# Editing a minibinder against a PqqD family peptide chaperone

The target was the HPr-rel-A system PqqD family peptide chaperone from Burkholderiales.

Target sequence: MNRWQLTPGHDLRLRFWGESCVLHHRASNETHRLAAGAGQLLEHLRDAGPQTSEQLAAQFDDLAPHEAEALLEQLRPLLLVERCP

Starting binder sequence: SDESVNRFIEEHLKQPDGLELLELMIEIIAEDDEEIEKLSEEILEKIAEVLKILIKRAKKEGDKKKAKKLEEIYKKVLKAIKKKQQ

A model of the two together, with the target as the first chain:
Amino acid sequence: MNRWQLTPGHDLRLRFWGESCVLHHRASNETHRLAAGAGQLLEHLRDAGPQTSEQLAAQFDDLAPHEAEALLEQLRPLLLVERCP
Amino acid sequence: SDESVNRFIEEHLKQPDGLELLELMIEIIAEDDEEIEKLSEEILEKIAEVLKILIKRAKKEGDKKKAKKLEEIYKKVLKAIKKKQQ
């Protein structure tokens, strides 16, 4: 199964303003500005647990599975998400 | 890291909506005193300068609740700076 999850052991704090999201990752002491859509995707993963790109795309209007995959790949170097083992 | 927070500050001081995003970052960090205390004196001094601007703006807009909240954060930041100077 090609599922994605939040990187374990992290406490994410998010706030939204306009089309932006400010995220603070407490374990790494990192702060990021994300598109609101990316922030919403991270919140969904936090609430629902591991999901495939297809499942994530189904939750958001006008998001294809390959677009969800691309977003997740952009978030991966930030240590926010990872592929499930 | 201090570098991540510093970069966020520098990038958003120059942006049209930057003060709003800086306010959100500062409020998130200030939810936990431990997060404030992790930051270096240099970064805390930058946050203190941003807070002065935000407090002045909140008072000008008549938002007394926001101004009070930001002033409380400002006091915590100054206290943390003073501890690092010892």

Every structure and effect on binding described here came from computation, not experiment.

## Candidate 1: Phe8Tyr and Leu21Lys

In the starting baseline, binder Phe8 (helix 1) lay against target Val22, Thr31, His32 and Arg33, while binder Leu21 (helix 2) shared Val22 and Arg33. With both edits, predicted binding deteriorated sharply. No reliable bound structure emerged. Both edits added polarity around the same target valine, a plausible cause, though their effects were not separated here.

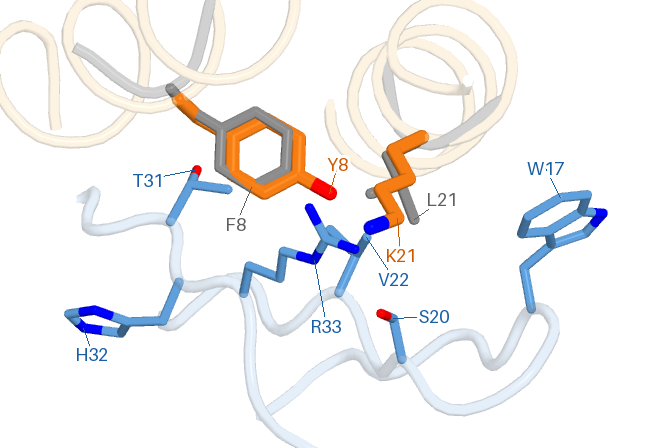
Phe8Tyr and Leu21Lys overlaid on the baseline pose, with old side chains gray, new ones orange, and target residues including Val22, Thr31 and Arg33 blue. Throughout, dashed lines are the polar contacts of just the one model drawn; the description keeps to bonds found in a majority of the models.

## Candidate 2: Leu21Lys

This edit alone replaced the leucine touching target Val22 and Arg33. It was predicted to be strongly affinity-reducing. The binder could not be placed with confidence, even with its Phe8 intact. Lysine probably spoiled nonpolar packing while bringing positive charge beside the target arginine.

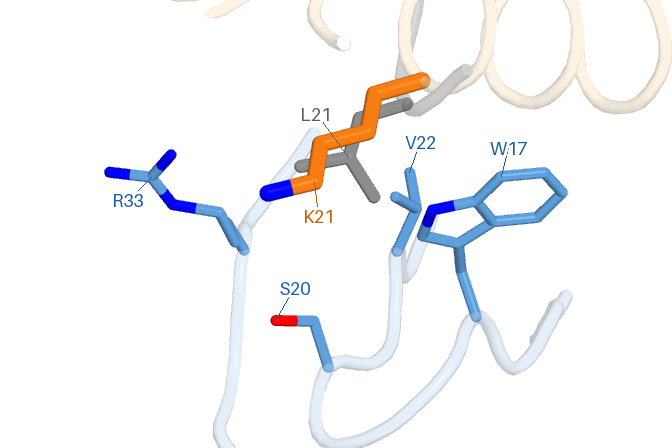
Leu21Lys with target Trp17, Ser20, Val22 and Arg33.

## Candidate 3: Ile28Arg

Binder Ile28, in helix 2, nestled among target Arg13, Arg15, Val22 and His24. Modeling suggested that, upon Ile28Arg, the binder lost much of its affinity. Its placement became uncertain. A long, positive side chain likely suited neither the space nor the flanking target arginines.

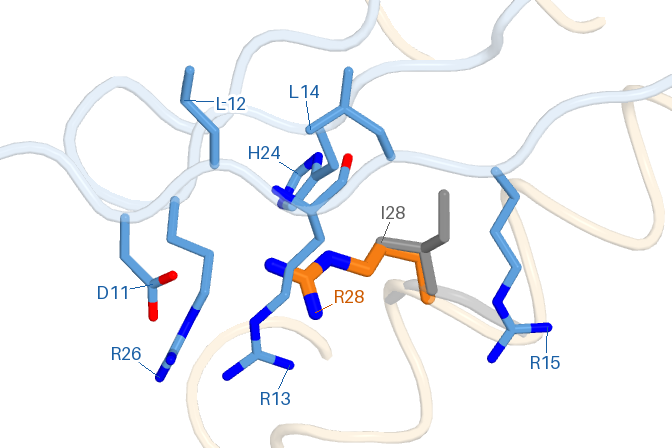
Ile28Arg overlaid on the baseline pose near target Arg13, Arg15 and His24.

## Candidate 4: Ser4Tyr

Binder Ser4, in helix 1, hydrogen-bonded to target Glu30 and the backbone of Thr31. If made, this edit would probably compromise binding, according to the prediction. Tyrosine rested against target Glu30 and His32 but made neither bond, and binder Ser1 lost hydrogen bonds to target Asn29 and Glu30. The ring apparently could not replace a small hydroxyl group held close to the target strand.

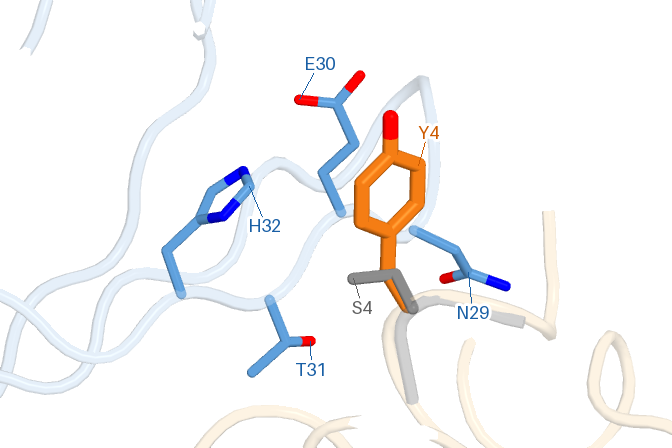
Ser4Tyr with target Glu30, Thr31 and His32.

## Candidate 5: Glu35Asp

Binder Glu35, in helix 3, hydrogen-bonded to target His24 and leaned on Arg26. Predicted engagement after the edit was comparable to the baseline, which was kept. Aspartate formed salt bridges with target Arg13 and Arg26, and binder Gln15 gained a hydrogen bond to target Arg33. The His24 bond disappeared, as did one from binder Lys38 to the target Arg26 backbone, so gains and losses may have cancelled.

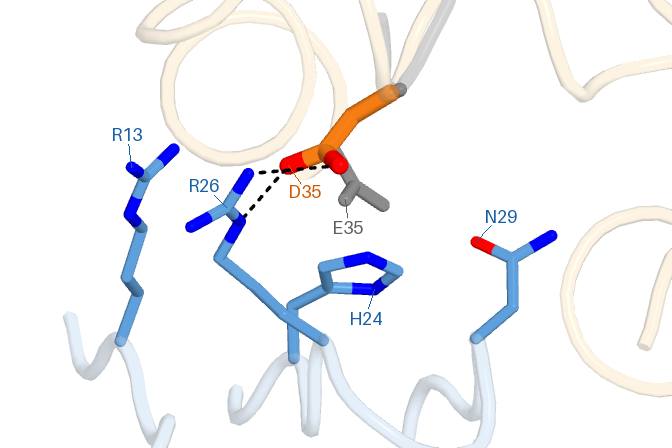
Glu35Asp with target Arg13, His24 and Arg26.

## Candidate 6: Leu21Ile and Leu24Pro

Both leucines of binder helix 2 touched target Val22, with Leu21 also reaching target Arg33 and Leu24 target Arg15. Relative to the baseline, computed binding fell steeply. No dependable complex was found. Proline likely disrupted the helix, although the branching of isoleucine could also have contributed.

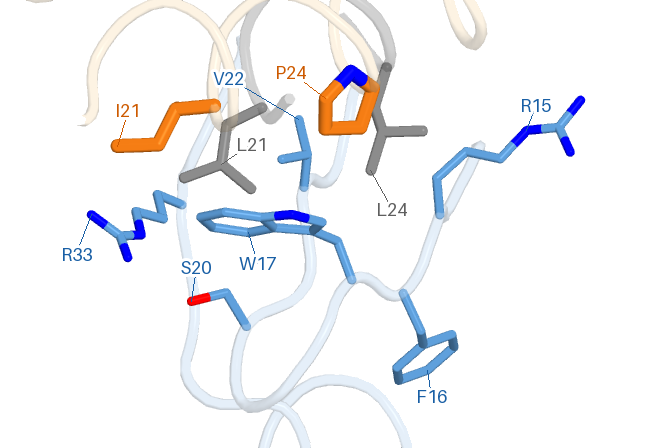
Leu21Ile and Leu24Pro with target Arg15, Val22 and Arg33.

## Candidate 7: Leu24His

Histidine replaced the binder leucine lying against target Arg15 and Val22. The prediction classed this edit as severely affinity-reducing. It left the binding arrangement unresolved. A flat, polar ring was presumably a poor substitute for an aliphatic side chain here.

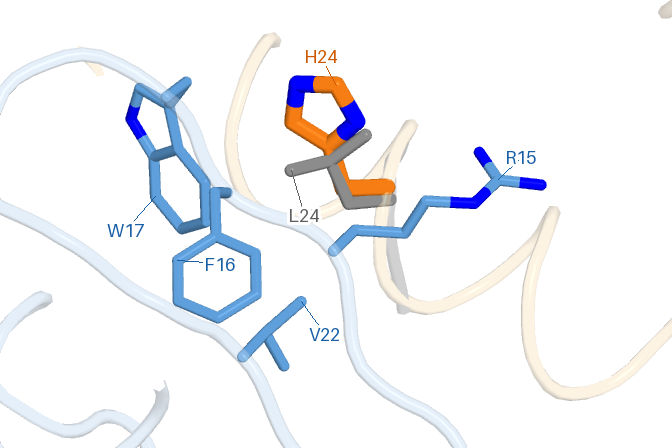
Leu24His with target Arg15, Phe16, Trp17 and Val22.

## Candidate 8: His12Gln

Binder His12, in helix 1, rested on target Arg33 and hydrogen-bonded to it. Modeling suggested that the binder gained affinity with His12Gln, and this candidate became the baseline. Glutamine kept the hydrogen bond without the packing. Binder Asp17 gained a salt bridge to target Arg33, and binder Lys38 met target Asn29. The flexible amide may have let the arginine engage both partners.

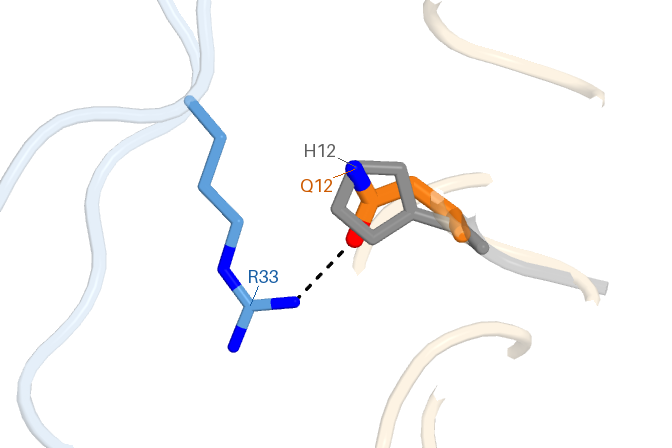
His12Gln with target Arg33.

## Candidate 9: Gln15Glu and Leu24Phe

Binder Gln15, in a loop, only grazed target Arg33, while binder Leu24 now contacted target Arg15, Phe16 and Val22. Together, the edits were expected to compromise binding badly. The model offered no trustworthy placement. Phenylalanine may have been too bulky despite being nonpolar, but the added charge could not be ruled out.

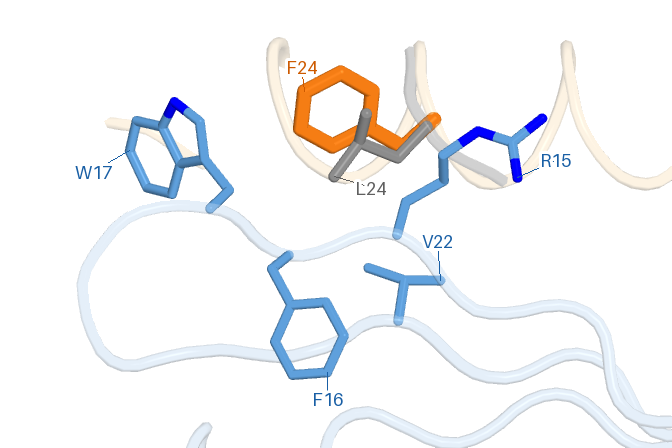
Leu24Phe with target Arg15, Phe16, Trp17 and Val22.

## Candidate 10: Phe8Gln and Asp32Phe

Binder Phe8 covered target Val22 and Thr31 through Arg33, and binder Asp32, in a loop, formed a salt bridge with target Arg26. Predicted engagement was greatly reduced relative to the baseline. No convincing complex remained. Removing the aromatic packing, the charge pair or both could have been responsible.

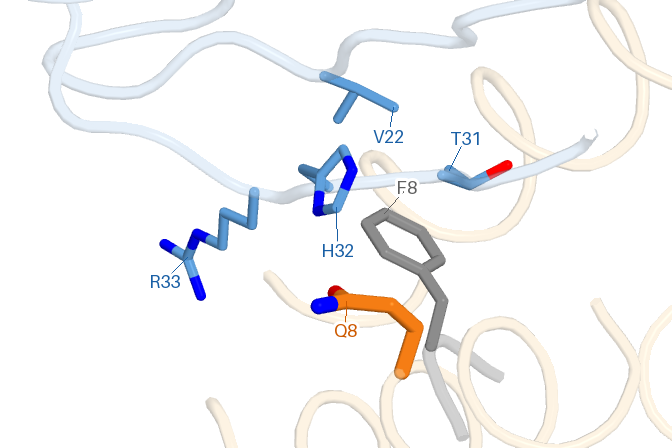
Phe8Gln with target Val22, Thr31, His32 and Arg33.

## Candidate 11: Asp2Glu and Asn6Leu

In binder helix 1, Asp2 brushed target Asn29 and Asn6 had no consistent target contact. Predicted binding improved, and both edits joined His12Gln in the baseline. Glu2 only skimmed target Ser28 and Asn29, and Leu6 found no regular partner. Binder Val5 settled against target Asn29, while binder Ser1 lost its backbone bond there and Lys38 its packing. Binder Glu35 also lost its bond to target His24. These contacts did not explain the gain, and neither edit was tested alone.

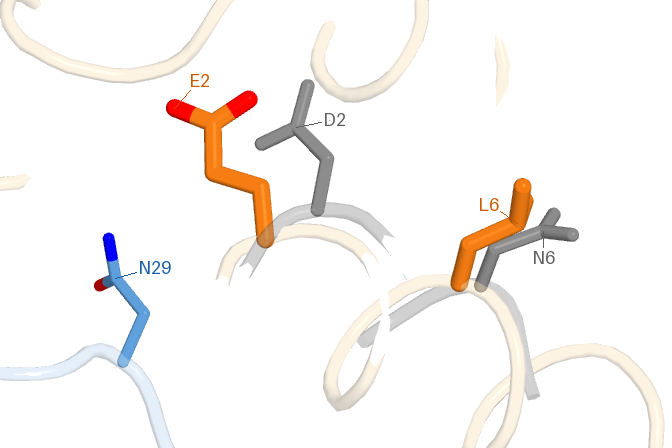
Asp2Glu and Asn6Leu with target Asn29.

## Candidate 12: Glu27Gln and Glu35Thr

Binder Glu27 (helix 2) and Glu35 formed salt bridges with target Arg15 and Arg26, respectively. The pair of edits was computed to be strongly affinity-reducing. Gln27 held no lasting contact, and Thr35 scarcely reached target His24, Arg26 and Asn29. Binder Glu34 picked up a bridge to target Arg26, apparently too little to offset removing both acids.

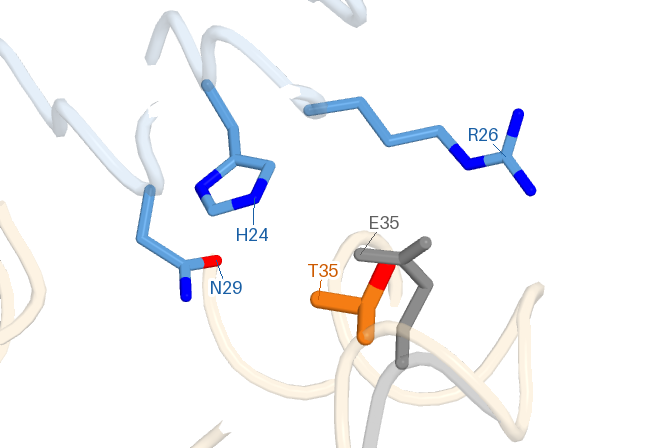
Glu35Thr with target His24, Arg26 and Asn29.

## Candidate 13: Asp17Glu and Leu24Arg

Binder Asp17, in a loop, touched target Trp17 and paired with Arg33, while binder Leu24 lay on target Arg15 and Val22. Modeling suggested a large loss of affinity. New contacts could not be assigned reliably. Repulsion between the new arginine and target Arg15 was plausible, though the longer acid might also have mattered.

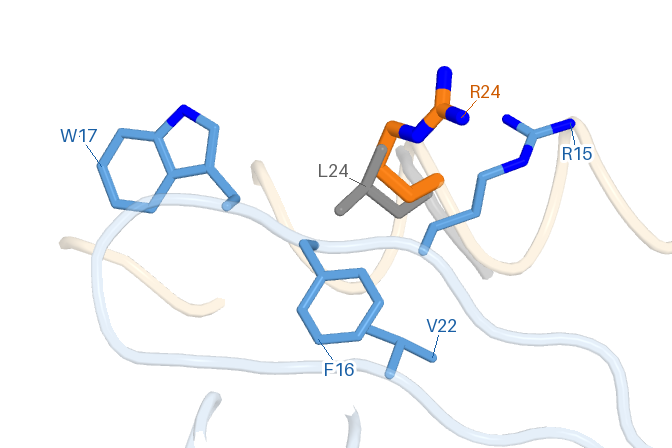
Leu24Arg overlaid on the baseline pose near target Arg15, Trp17 and Val22.

## Candidate 14: Met25Phe and Glu27Trp

In binder helix 2, Met25 touched target Thr31 and Glu27 paired with target Arg15. These edits were expected to leave binding about the same, and were not carried forward. Phe25 contacted target His24 and Thr31, and Trp27 lay against target Arg15. Binder Leu24 also reached target Phe16 and Trp17, while binder Ile29 left target His24. Added packing may have compensated for the lost salt bridge.

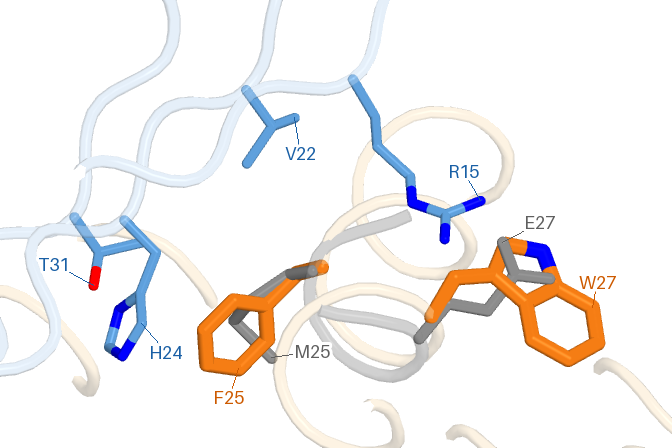
Met25Phe and Glu27Trp with target Arg15, His24 and Thr31.

## Candidate 15: Gln15Leu and Glu35Lys

Binder Gln15 made only glancing contact with target Arg33, whereas binder Glu35 paired with target Arg26. Modeled engagement dropped far below the baseline. The binder had no well-defined position. Reversing the charge beside the target arginine seemed the likelier cause, but it was not isolated.

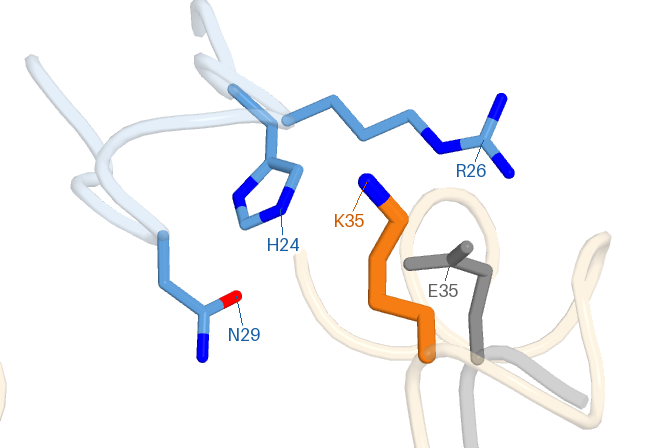
Glu35Lys with target His24, Arg26 and Asn29.

## Candidate 16: Phe8Met

Methionine replaced the binder ring spanning target Val22, Thr31, His32 and Arg33. Relative to the baseline, predicted binding deteriorated greatly. No credible docked structure resulted. Nonpolar character alone seemed insufficient, suggesting that the shape of the phenyl ring mattered too.

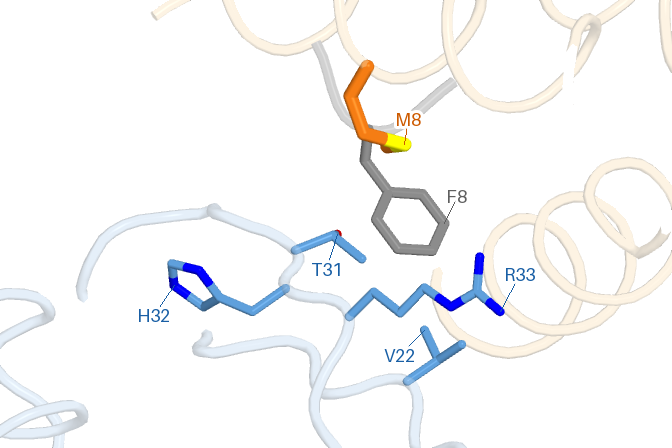
Phe8Met with target Val22, Thr31, His32 and Arg33.

## Candidate 17: Glu2Val and Leu24Ala

Binder Glu2 lightly touched target Ser28 and Asn29, and binder Leu24 contacted target Arg15 and Val22. The combination was predicted to be heavily affinity-reducing. Val2 made no persistent contact, and Ala24 kept target Arg15 but lost Val22. Binder Ser1 and Ser4 lost hydrogen bonds along target Ser28 to Glu30. Reduced packing and a loosened N-terminus probably outweighed new contacts from binder Asp17 and Leu21 to target Trp17, though each edit's share was unknown.

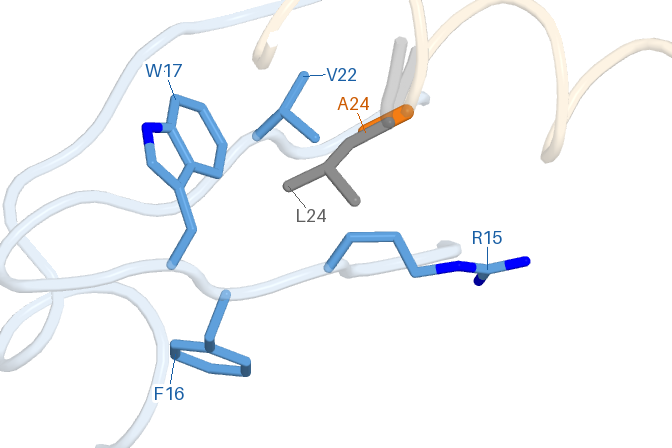
Leu24Ala with target Arg15, Phe16, Trp17 and Val22.

## The resulting design and what the target wants

The best design was candidate 11, carrying Asp2Glu, Asn6Leu and His12Gln. Its complex was modeled with confidence, and its predicted binding was far better than that of the starting binder.

Final sequence: SEESVLRFIEEQLKQPDGLELLELMIEIIAEDDEEIEKLSEEILEKIAEVLKILIKRAKKEGDKKKAKKLEEIYKKVLKAIKKKQQ

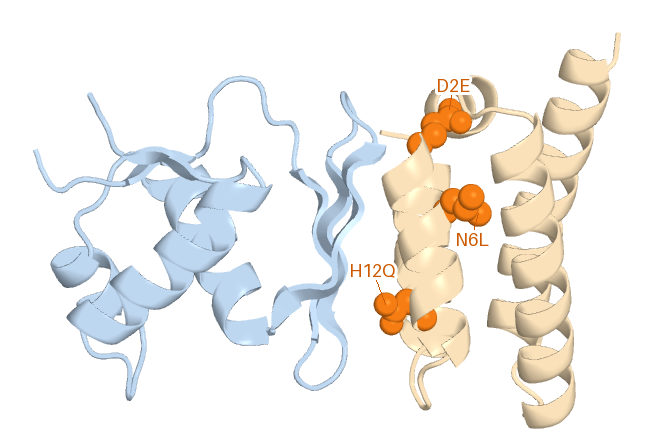
The whole final complex, with the target pale blue, the binder pale orange, and the Asp2Glu, Asn6Leu and His12Gln side chains as orange spheres.

The predictions favored a nonpolar binder core over the target strands around Val22: phenylalanine at 8, leucines at 21 and 24, and isoleucine at 28. Around it, they favored a small hydrogen-bonding serine at 4 for target Glu30 and Thr31, and glutamine at 12 with Asp17 for target Arg33. Binder acids at 27, 31, 32 and 35 complemented target Arg13, Arg15 and Arg26. There was some latitude: aspartate served at 35, and tryptophan at 27 was tolerated alongside phenylalanine at 25. Binder Glu2 and Leu6 were favored as a pair, for unclear reasons.

The predictions argued against positive charge beside the target arginines, a bulky residue at binder position 4, and removing the acids at 27 and 35 together. They also favored leaving the core alone, since every candidate that altered position 8, 21, 24 or 28 fared far worse.